The target was inositol monophosphatase.

Target sequence: MLAGGKGVETRLNGKPMPALPALDLLQASMGIGLHPSVATDDRLEVVRFISDELRISFRCCGSATFSLIEVAMGETDSYVSLGDSTWDVMVGLPILANLGVSDTIDWDRIDLQARLRFACGSNDFLEKVRPLLEKVAIAASA

Starting minibinder: QNLSDYFVFARVLKDGVEVRAYIYDKEKKHLYEFVAVRDEDGEEYASERRIGENVSEAEARRLIAEFLRRLQ

Co-folded model of the target and the binder:
């Protein structure tokens, strides 16, 4: 059982989880969520950037809820989202925060009824994707 | 919406994965439950509902603790 929350240490089967390992681009993979309501050019830019600039594998399956759990379990290193439901996001990101995973969410202005554009990963990952974030209007950290 | 406190957990079931979040809105004094399930076939189901209205922060924490105990 994986458990966590805002200000709550992330635990697996009741034991504290260690911080996730540092990014290794030679073996890295990422999740992506590209909701159909988001402009095609923005969604294609995410795929282009991953393929052309990062040159890492990616997966696009499931909701943000389960994609973020995959990050917590080490199956992927990061996640980039265009248009995921805020409900889905509220689940995974607090679990990840205590594992050393940063995000681009403005937590003071959360709207449960909205869809979000965000990224999460190590600080090194977020720095590497900064050009993408600027282009697709994902708010960089405050 | 100004969400100030929440608690999240996820558990692996024999035949799928269930994720639950309990989210407290301090301004509205509403307690929400979000549940998402991915079954063995990879199908996903999700729901959110308000499970408390006009609930103090202390009572919300108590209710969350009670719900978590039942999920063992």
């Amino acid at each position: 059982m994986l458990a966590g929350g805002k200000g709550v240490e992330t635990r697996l089967n009741g034991k504290p989880m260690p911080a996730l390992p540092a990014l290794d681009l030679l073996q890295a993979s990422m999740g992506i969520g590209l909701h159909p309501s988001v402009a095609t050019d923005d969604r294609l830019e995410v795929v282009r950037f991953i393929s052309d600039e990062l040159r890492i594998s990616f997966r696009c399956c499931g909701s943000a809820t389960f994609s973020l759990i995959e990050v917590a379990m080490g199956e992927t290193d990061s996640y980039v989202s265009l248009g995921d439901s805020t409900w889905d996001v509220m689940v995974g990101l607090p679990i990840l925060a205590n594992l050393g995973v940063s995000d681009t969410i403005d937590w003071d202005r959360i709207d449960l009824q909205a869809r979000l554009r965000f990224a999460c990963g190590s600080n090194d990952f977020l720095e590497k994707v900064r050009p993408l974030l600027e282009k697709v209007a994902i708010a960089a950290s405050a | 919406q100004n969400l100030s406190d929440y608690f999240v957990f996820a558990r692996v079931l024999k035949d799928g994965v269930e994720v639950r979040a309990y989210i407290y809105d301090k301004e509205k004094k509403h307690l929400y439950e979000f549940v998402a399930v991915r079954d063995e076939d990879g199908e996903e189901y999700a729901s959110e509902r308000r499970i408390g209205e006009n609930v103090s922060e202390a009572e919300a924490r108590r209710l969350i603790a009670e719900f978590l105990r039942r999920l063992q």

All structures and effects on binding described here were computed predictions, not measurements.

## Candidate 1: Glu48Arg

For this binder, Glu48Arg was predicted to be binding-neutral, so the starting design remained the template, the best design so far. On strand 4, arginine lay against target Trp87 as glutamate had, and added a salt bridge to target Asp88. Binder Tyr6 meanwhile lost its backbone hydrogen bond to target Lys6, perhaps offsetting that addition.

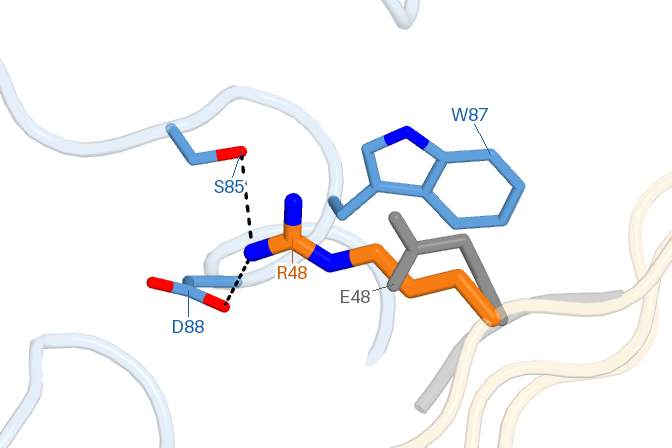
Glu48Arg beside target Trp87 and Asp88, with the old side chain gray, the new one orange and target residues blue. Throughout, dashed lines are the polar contacts of just the one model drawn; the text goes by what most predictions agree on, which may be fewer bonds.

## Candidate 2: Val17Trp/Tyr32Arg/Glu48Val

Compared with the template, Val17Trp/Tyr32Arg/Glu48Val was modelled as far weaker. Binder Val17 had rested on target Phe66, and binder Tyr32 and Glu48 on target Trp87. The variant could not be placed reliably, leaving no new contacts to explain the drop.

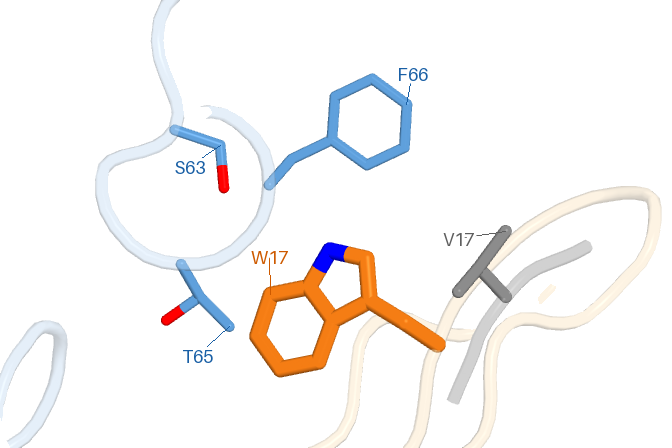
Val17Trp near target Ser63, Thr65 and Phe66.

## Candidate 3: Arg38Lys

With Arg38Lys, expected binding was on par with the template's. Lysine kept this strand 3 position against target Phe66 but gave up the salt bridge to target Glu70, suggesting that the charge pair contributed little in this pose.

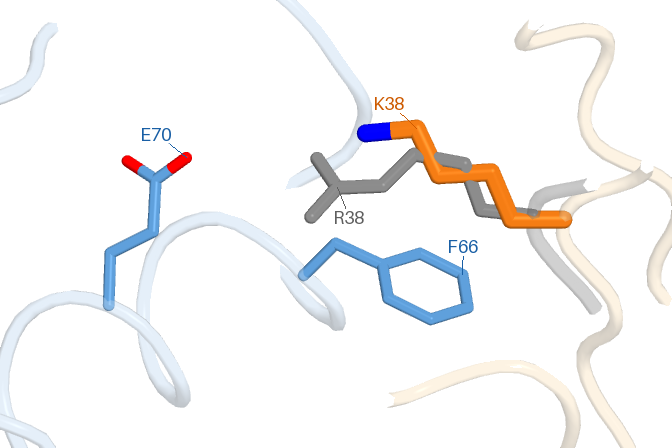
Arg38Lys with target Phe66 and Glu70.

## Candidate 4: Val37Leu

The prediction for Val37Leu was essentially no change in binding. Valine and leucine alike only grazed target Phe66 from strand 3, so the extra carbon apparently found nothing to bury itself against.

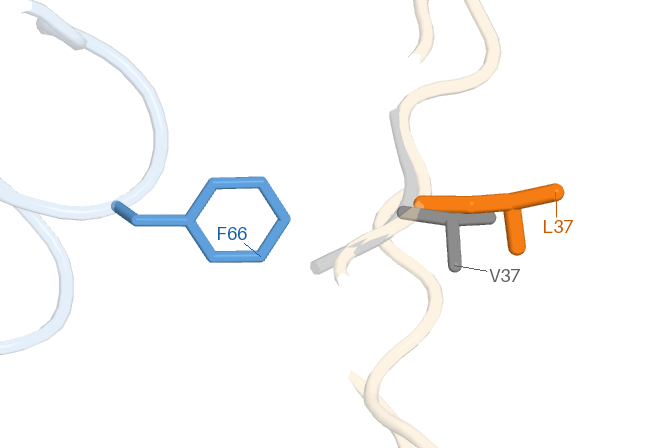
Val37Leu near target Phe66.

## Candidate 5: Phe9Trp

Against the template, Phe9Trp tied on predicted affinity. The strand 1 phenylalanine had covered target Met1 and Ala3, whereas tryptophan retained only Met1. A bigger ring seemed to offer no advantage here.

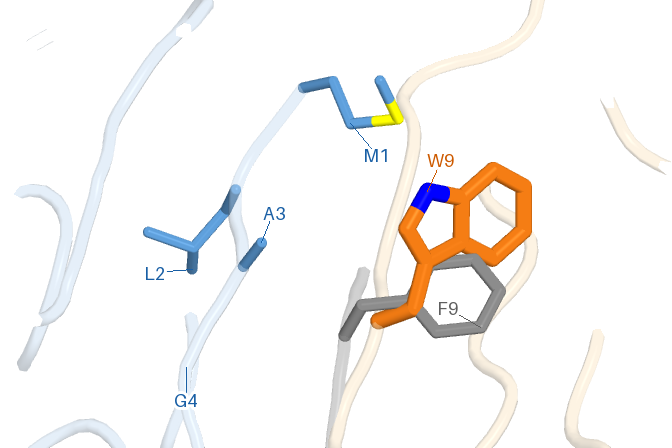
Phe9Trp alongside target Met1 through Gly4.

## Candidate 6: Ala10Tyr/Val19Met/Glu44Leu

With Ala10Tyr/Val19Met/Glu44Leu, modelled binding suffered. The pose shifted, and binder Tyr10 kept its backbone pairing with target Leu2 while reaching target Ile69, Val91 and Ile95. Binder Met19 lost target Phe66, and binder Leu44 moved to target Trp87, abandoning the glutamate's hydrogen bonds to target Ser63. Those losses may have outweighed the added packing, though no substitution was tested alone.

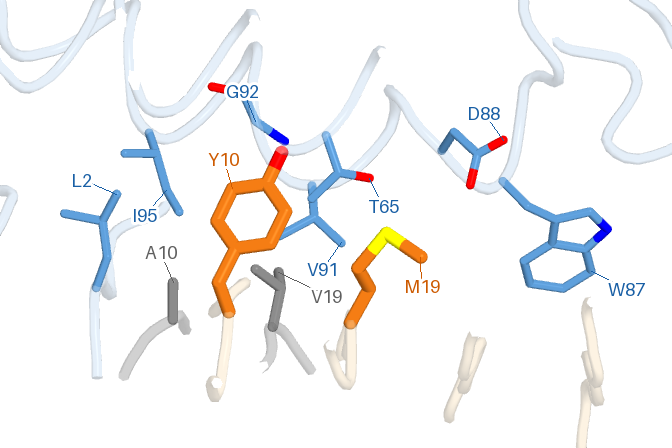
Ala10Tyr and Val19Met among target Leu2, Thr65, Val91, Gly92 and Ile95.

## Candidate 7: Phe34Tyr

Phe34Tyr was predicted to help binding, and the variant became the template. On strand 3, phenylalanine had sat against target Trp87, Asp88 and Val91. Tyrosine preserved the packing with Trp87 and Val91 and hydrogen-bonded to target Thr65 and Asp88. Its hydroxyl probably suited a site where polar groups bordered a hydrophobic surface.

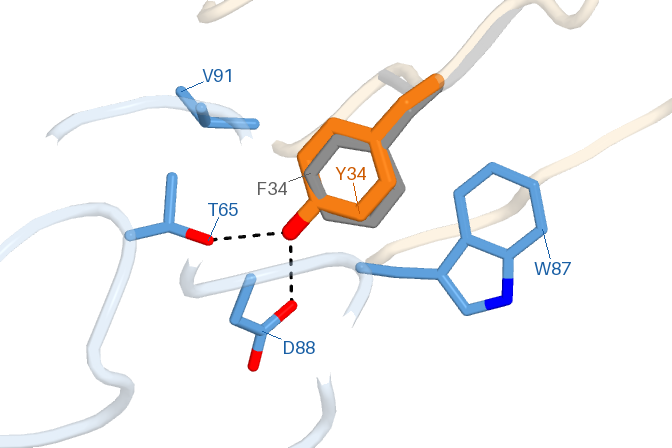
Phe34Tyr with target Thr65, Trp87, Asp88 and Val91.

## Candidate 8: Asn2Arg/Val8Ile/Val17Arg

Relative to the template, Asn2Arg/Val8Ile/Val17Arg was computed to bind far more strongly, and all three substitutions were carried forward alongside Tyr34. Strand 1 slid along the target's N-terminal strand by two residues: the backbone of binder position 8, formerly paired with target Gly4, now paired with target Lys6, and its side chain exchanged target Val91 and Ile95 for Lys6 and Met90.

In the binder's N-terminal loop, Arg2 met target Asp111, a chemically suitable neighbor, where asparagine had lacked a steady partner. Binder Gln1 and Leu3 formed backbone hydrogen bonds to target Leu112 and Ile110, respectively, and binder Tyr6 bonded to the backbone of target Trp107. Binder Arg17 only brushed target Phe66, against which valine had packed. The new register and anchored terminus plausibly explained the gain, but no single substitution could be credited.

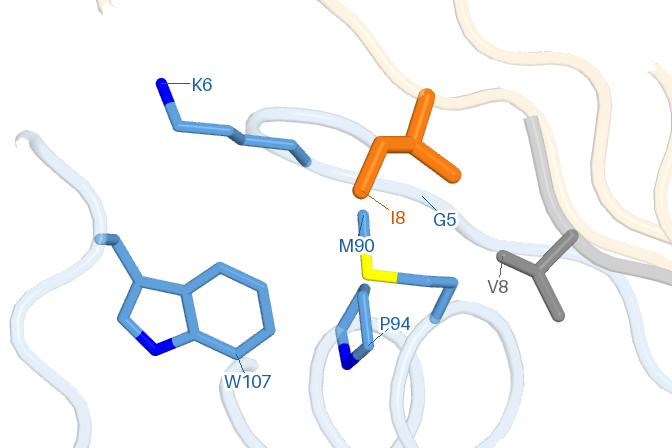
Val8Ile near target Lys6, Met90, Pro94 and Trp107, with the old binder laid onto the new pose.

## Candidate 9: Phe9Tyr/Val37Ile/Gly52Ala

The Phe9Tyr/Val37Ile/Gly52Ala variant was expected to bind more weakly than the new template. Binder Tyr9 reached target Val8, where phenylalanine had only skimmed target Gly4 and Gly5; the other two positions stayed marginal or out of contact. The binder's terminus also slipped, Gln1 moving from target Leu112 to Ile110 and Arg2 from target Asp111 to Asp108, which may have been the cost.

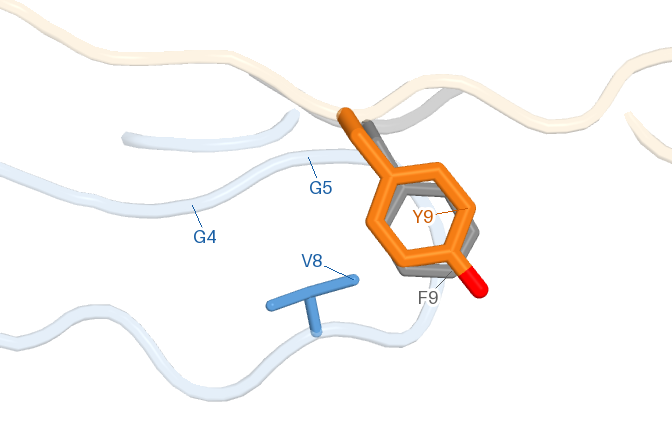
Phe9Tyr beside target Gly4, Gly5 and Val8.

## Candidate 10: Arg20Ile

The computed verdict on Arg20Ile was a loss of binding. The strand 2 arginine had made only glancing contact with target Val91, and isoleucine had no steady partner. Binder Glu44 lost its packing against target Gly62 and Ser63, but the contacts at the substituted position did not explain the result.

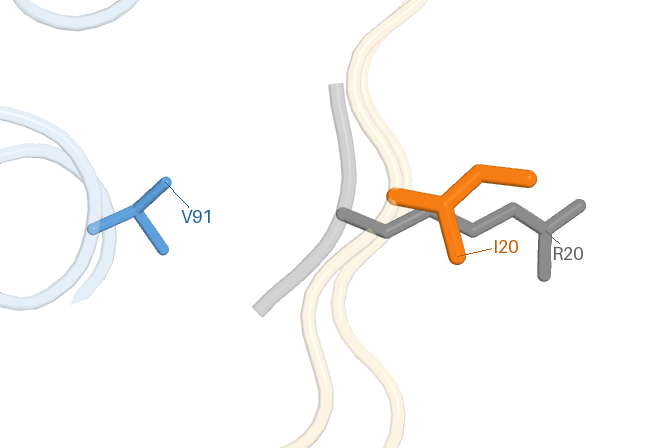
Arg20Ile near target Val91.

## Candidate 11: Leu3Phe/Glu48Arg/Leu63Ile

Against the template, Leu3Phe/Glu48Arg/Leu63Ile lost heavily on predicted affinity. Binder position 3 left target Ile110 and Leu112 for Lys6, Met90, Pro94 and Trp107, and the terminus slipped as in candidate 9. Binder Arg48 stayed on target Trp87, while Ile63, in the binder's helix, remained off the interface. The displaced loop was a plausible cause, although the substitutions' shares were unresolved.

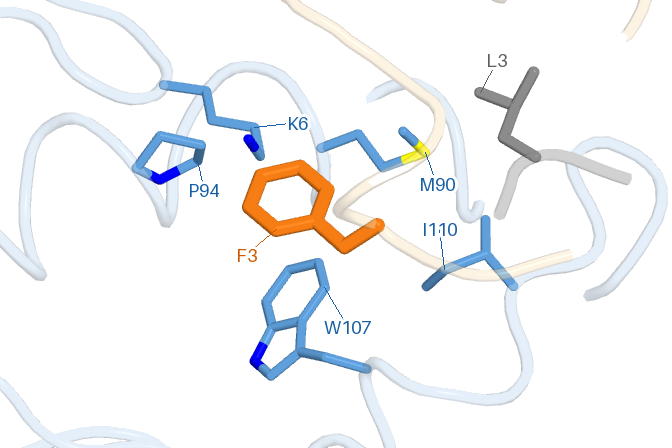
Leu3Phe among target Lys6, Met90, Trp107 and Ile110, with the old binder superposed on the new pose.

## Candidate 12: Phe9Gln/Val12Leu/Arg17Asn

With Phe9Gln/Val12Leu/Arg17Asn, predicted binding suffered badly. Binder Leu12 kept valine's backbone bond to target Leu2 and its packing with target Leu2 and Ile69, and also touched the target's own Leu12. Binder positions 9 and 17 remained peripheral. Packing shifted a little around target Met90 and Val91, but the contacts offered no clear reason for so large a drop.

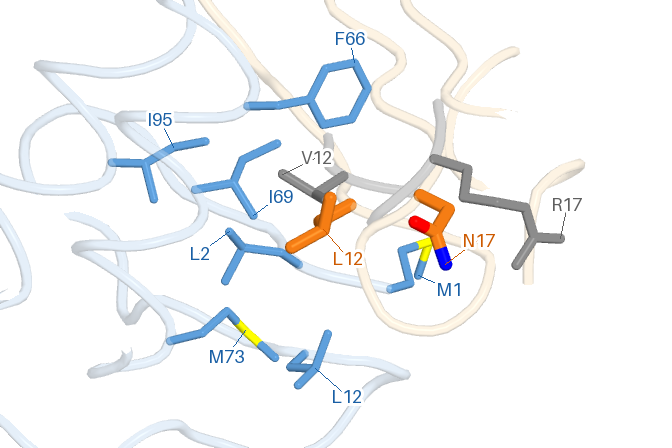
Val12Leu and Arg17Asn with target Leu2, Leu12, Phe66 and Ile69.

## Candidate 13: Leu3Met/Phe9Leu/Tyr34Phe

For this binder, Leu3Met/Phe9Leu/Tyr34Phe was predicted to hinder binding severely. Binder Met3 paired with the backbone of target Trp107 instead of Ile110, binder Gln1 let go of target Leu112, and binder Leu9 picked up target Val8. Restoring Phe34 to the binder removed the hydrogen bonds to target Thr65 and Asp88, which, given candidate 7, probably contributed.

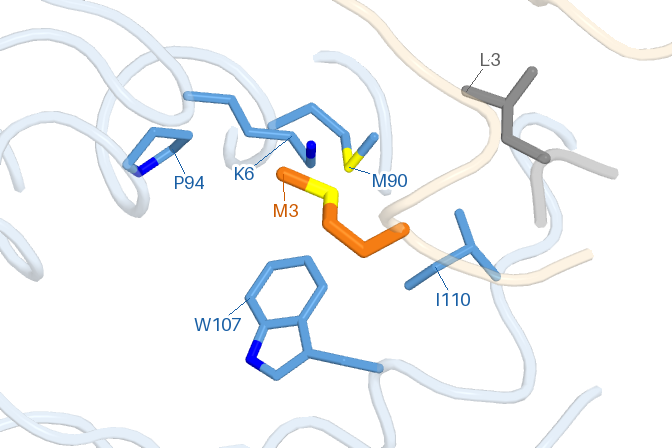
Leu3Met near target Lys6, Met90, Trp107 and Ile110, with the old binder overlaid on the new pose.

## Candidate 14: Arg11Glu/Ala21Glu/Ala36Leu

Set beside the template, Arg11Glu/Ala21Glu/Ala36Leu was far weaker in modelled binding. Binder Glu11 still lay over target Met1 and Ala3, and binder Leu36 added target Thr65 to its Phe66 contact. On strand 2, position 21 went from an alanine against target Met90 to a glutamate against target Val91. A charge on that hydrophobic surface was probably unfavorable, though the binder's terminus slipped here too.

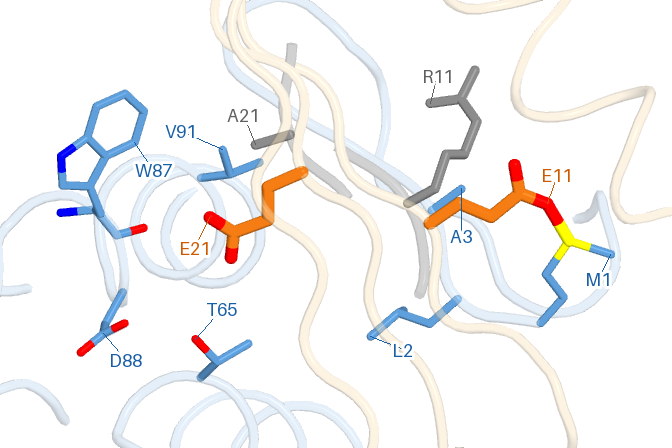
Arg11Glu and Ala21Glu with target Met1, Ala3, Trp87, Asp88 and Val91.

## Candidate 15: Ser4Phe/Ile23Phe/Glu44Gln

For Ser4Phe/Ile23Phe/Glu44Gln, expected binding fell far below the template's. Binder Phe4, replacing a scarcely engaged serine, settled on target Ile110 and Leu112, and binder Phe23 extended beyond target Trp87 and Met90 to Val91 and Leu112. Binder Gln1 lost its hold on that leucine, perhaps crowded out by the rings. Binder Gln44 kept a hydrogen bond to target Ser63, but exchanged the Ser63 backbone for that of target Cys61 and came off target Phe66.

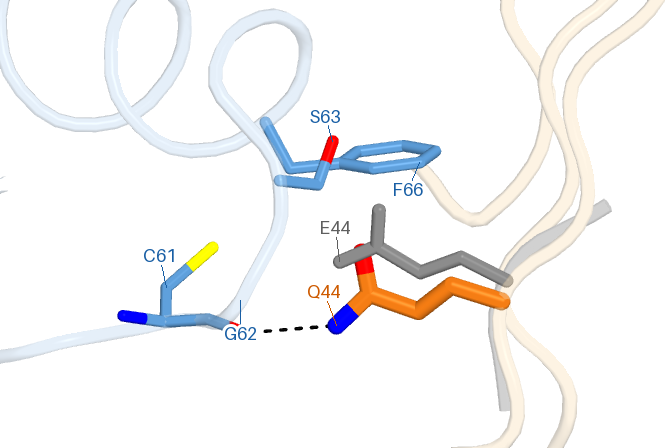
Glu44Gln beside target Cys61, Gly62, Ser63 and Phe66.

## Candidate 16: Leu3Phe

The prediction for Leu3Phe alone was a loss of binding. As in candidate 11, the ring lodged among target Lys6, Met90, Pro94 and Trp107, and its backbone paired with Trp107 in place of target Ile110. Binder Gln1 and Arg2 left target Leu112 and Asp111. Leucine apparently fitted the template's loop arrangement better, despite touching less of the target.

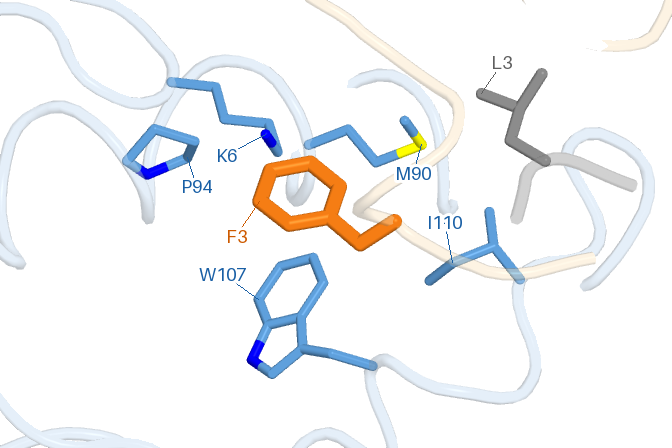
Leu3Phe with target Met90, Pro94, Trp107 and Ile110, the old binder being laid onto the new pose.

## Candidate 17: Glu48Arg

Against this template, Glu48Arg lost by a wide margin on computed affinity. Locally it behaved as in candidate 1, staying on target Trp87 and adding a salt bridge to target Asp88. This time, however, binder Gln1 and Arg2 slipped off target Leu112 and Asp111. A once neutral substitution thus seemed to disturb an arrangement the starting design had never possessed, by a route the contacts did not reveal.

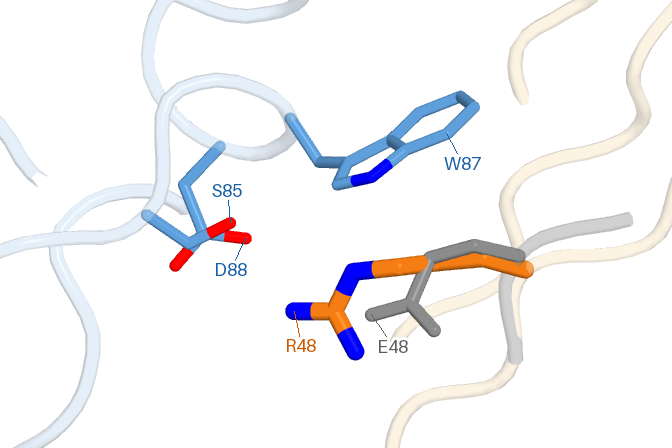
Glu48Arg near target Ser85, Trp87 and Asp88.

## Candidate 18: Ser4Met/Leu13Phe/Glu48Ile

With Ser4Met/Leu13Phe/Glu48Ile, modelled binding deteriorated sharply. Binder Met4 was as marginal as the serine had been, binder Phe13 stayed on target Met1, and binder Ile48 stayed on target Trp87. These local contacts explained little; the more suggestive change was again the slipped terminus.

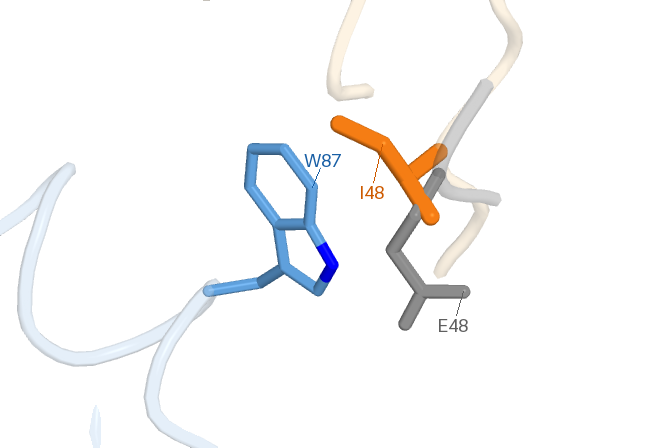
Glu48Ile beside target Trp87.

## Candidate 19: Ser4Val/Arg17Lys/Glu44Gln

Ser4Val/Arg17Lys/Glu44Gln was predicted to hinder binding greatly. Binder Val4 gained contact with target Ile110, binder Lys17 remained peripheral, and binder Gln44 rearranged as in candidate 15. Binder Gln1 and Tyr6 also lost their hydrogen bonds to target Leu112 and Trp107, so the penalty could have arisen at either end of the interface.

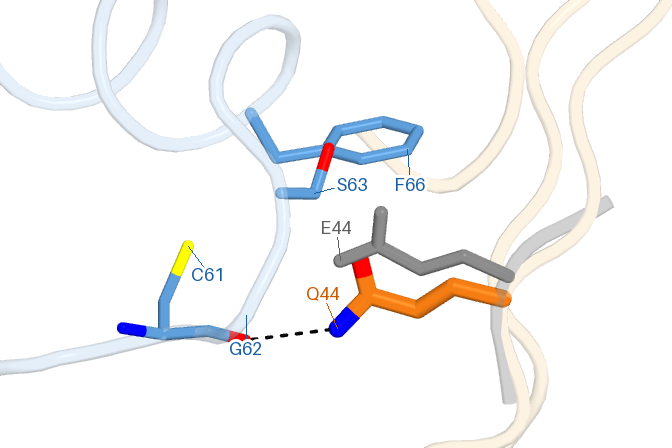
Glu44Gln with target Cys61, Ser63 and Phe66.

## The final design

The overall best was candidate 8, which carried Asn2Arg/Val8Ile/Val17Arg/Phe34Tyr relative to the start. It was predicted to bind far better than the starting design, with a confidently modelled interface.

Final sequence: QRLSDYFIFARVLKDGREVRAYIYDKEKKHLYEYVAVRDEDGEEYASERRIGENVSEAEARRLIAEFLRRLQ

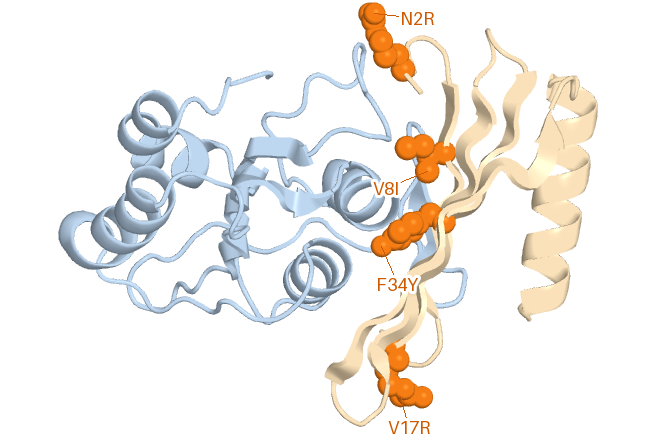
The whole final complex, with the target pale blue, the binder pale orange and side chains that differ from the start as orange spheres.

## What this target wants

The predictions favored a binder that extended the target's N-terminal strand, with binder Ile8, Ala10 and Val12 pairing their backbones with target Lys6, Gly4 and Leu2. Their small to medium aliphatic side chains, together with binder Val19, Ala21 and Ile23, covered the hydrophobic surface around target Ile69, Trp87, Met90, Val91 and Ile95. The best-isolated preference was for tyrosine at binder position 34, supplying both a ring for packing and a hydroxyl for target Thr65 and Asp88.

At one edge, the favored design held binder Gln1, Arg2 and Leu3 along target Leu112, Asp111 and Ile110, with leucine preferred over phenylalanine at position 3 and binder Tyr6 bonded to target Trp107. At the other, binder Glu44 hydrogen-bonded to target Ser63; every variant replacing it fared worse, though always with other substitutions present. On the final template, the predictions also preferred binder Arg20 to isoleucine and Glu48 to arginine.

Above all, they argued against changes that dislodged the binder's N-terminus and, more tentatively, against a charge at binder position 21 or hydrophobic replacements for binder Ser4. Extra bulk or a new salt bridge did not raise predicted affinity when existing hydrogen bonds were lost along the way.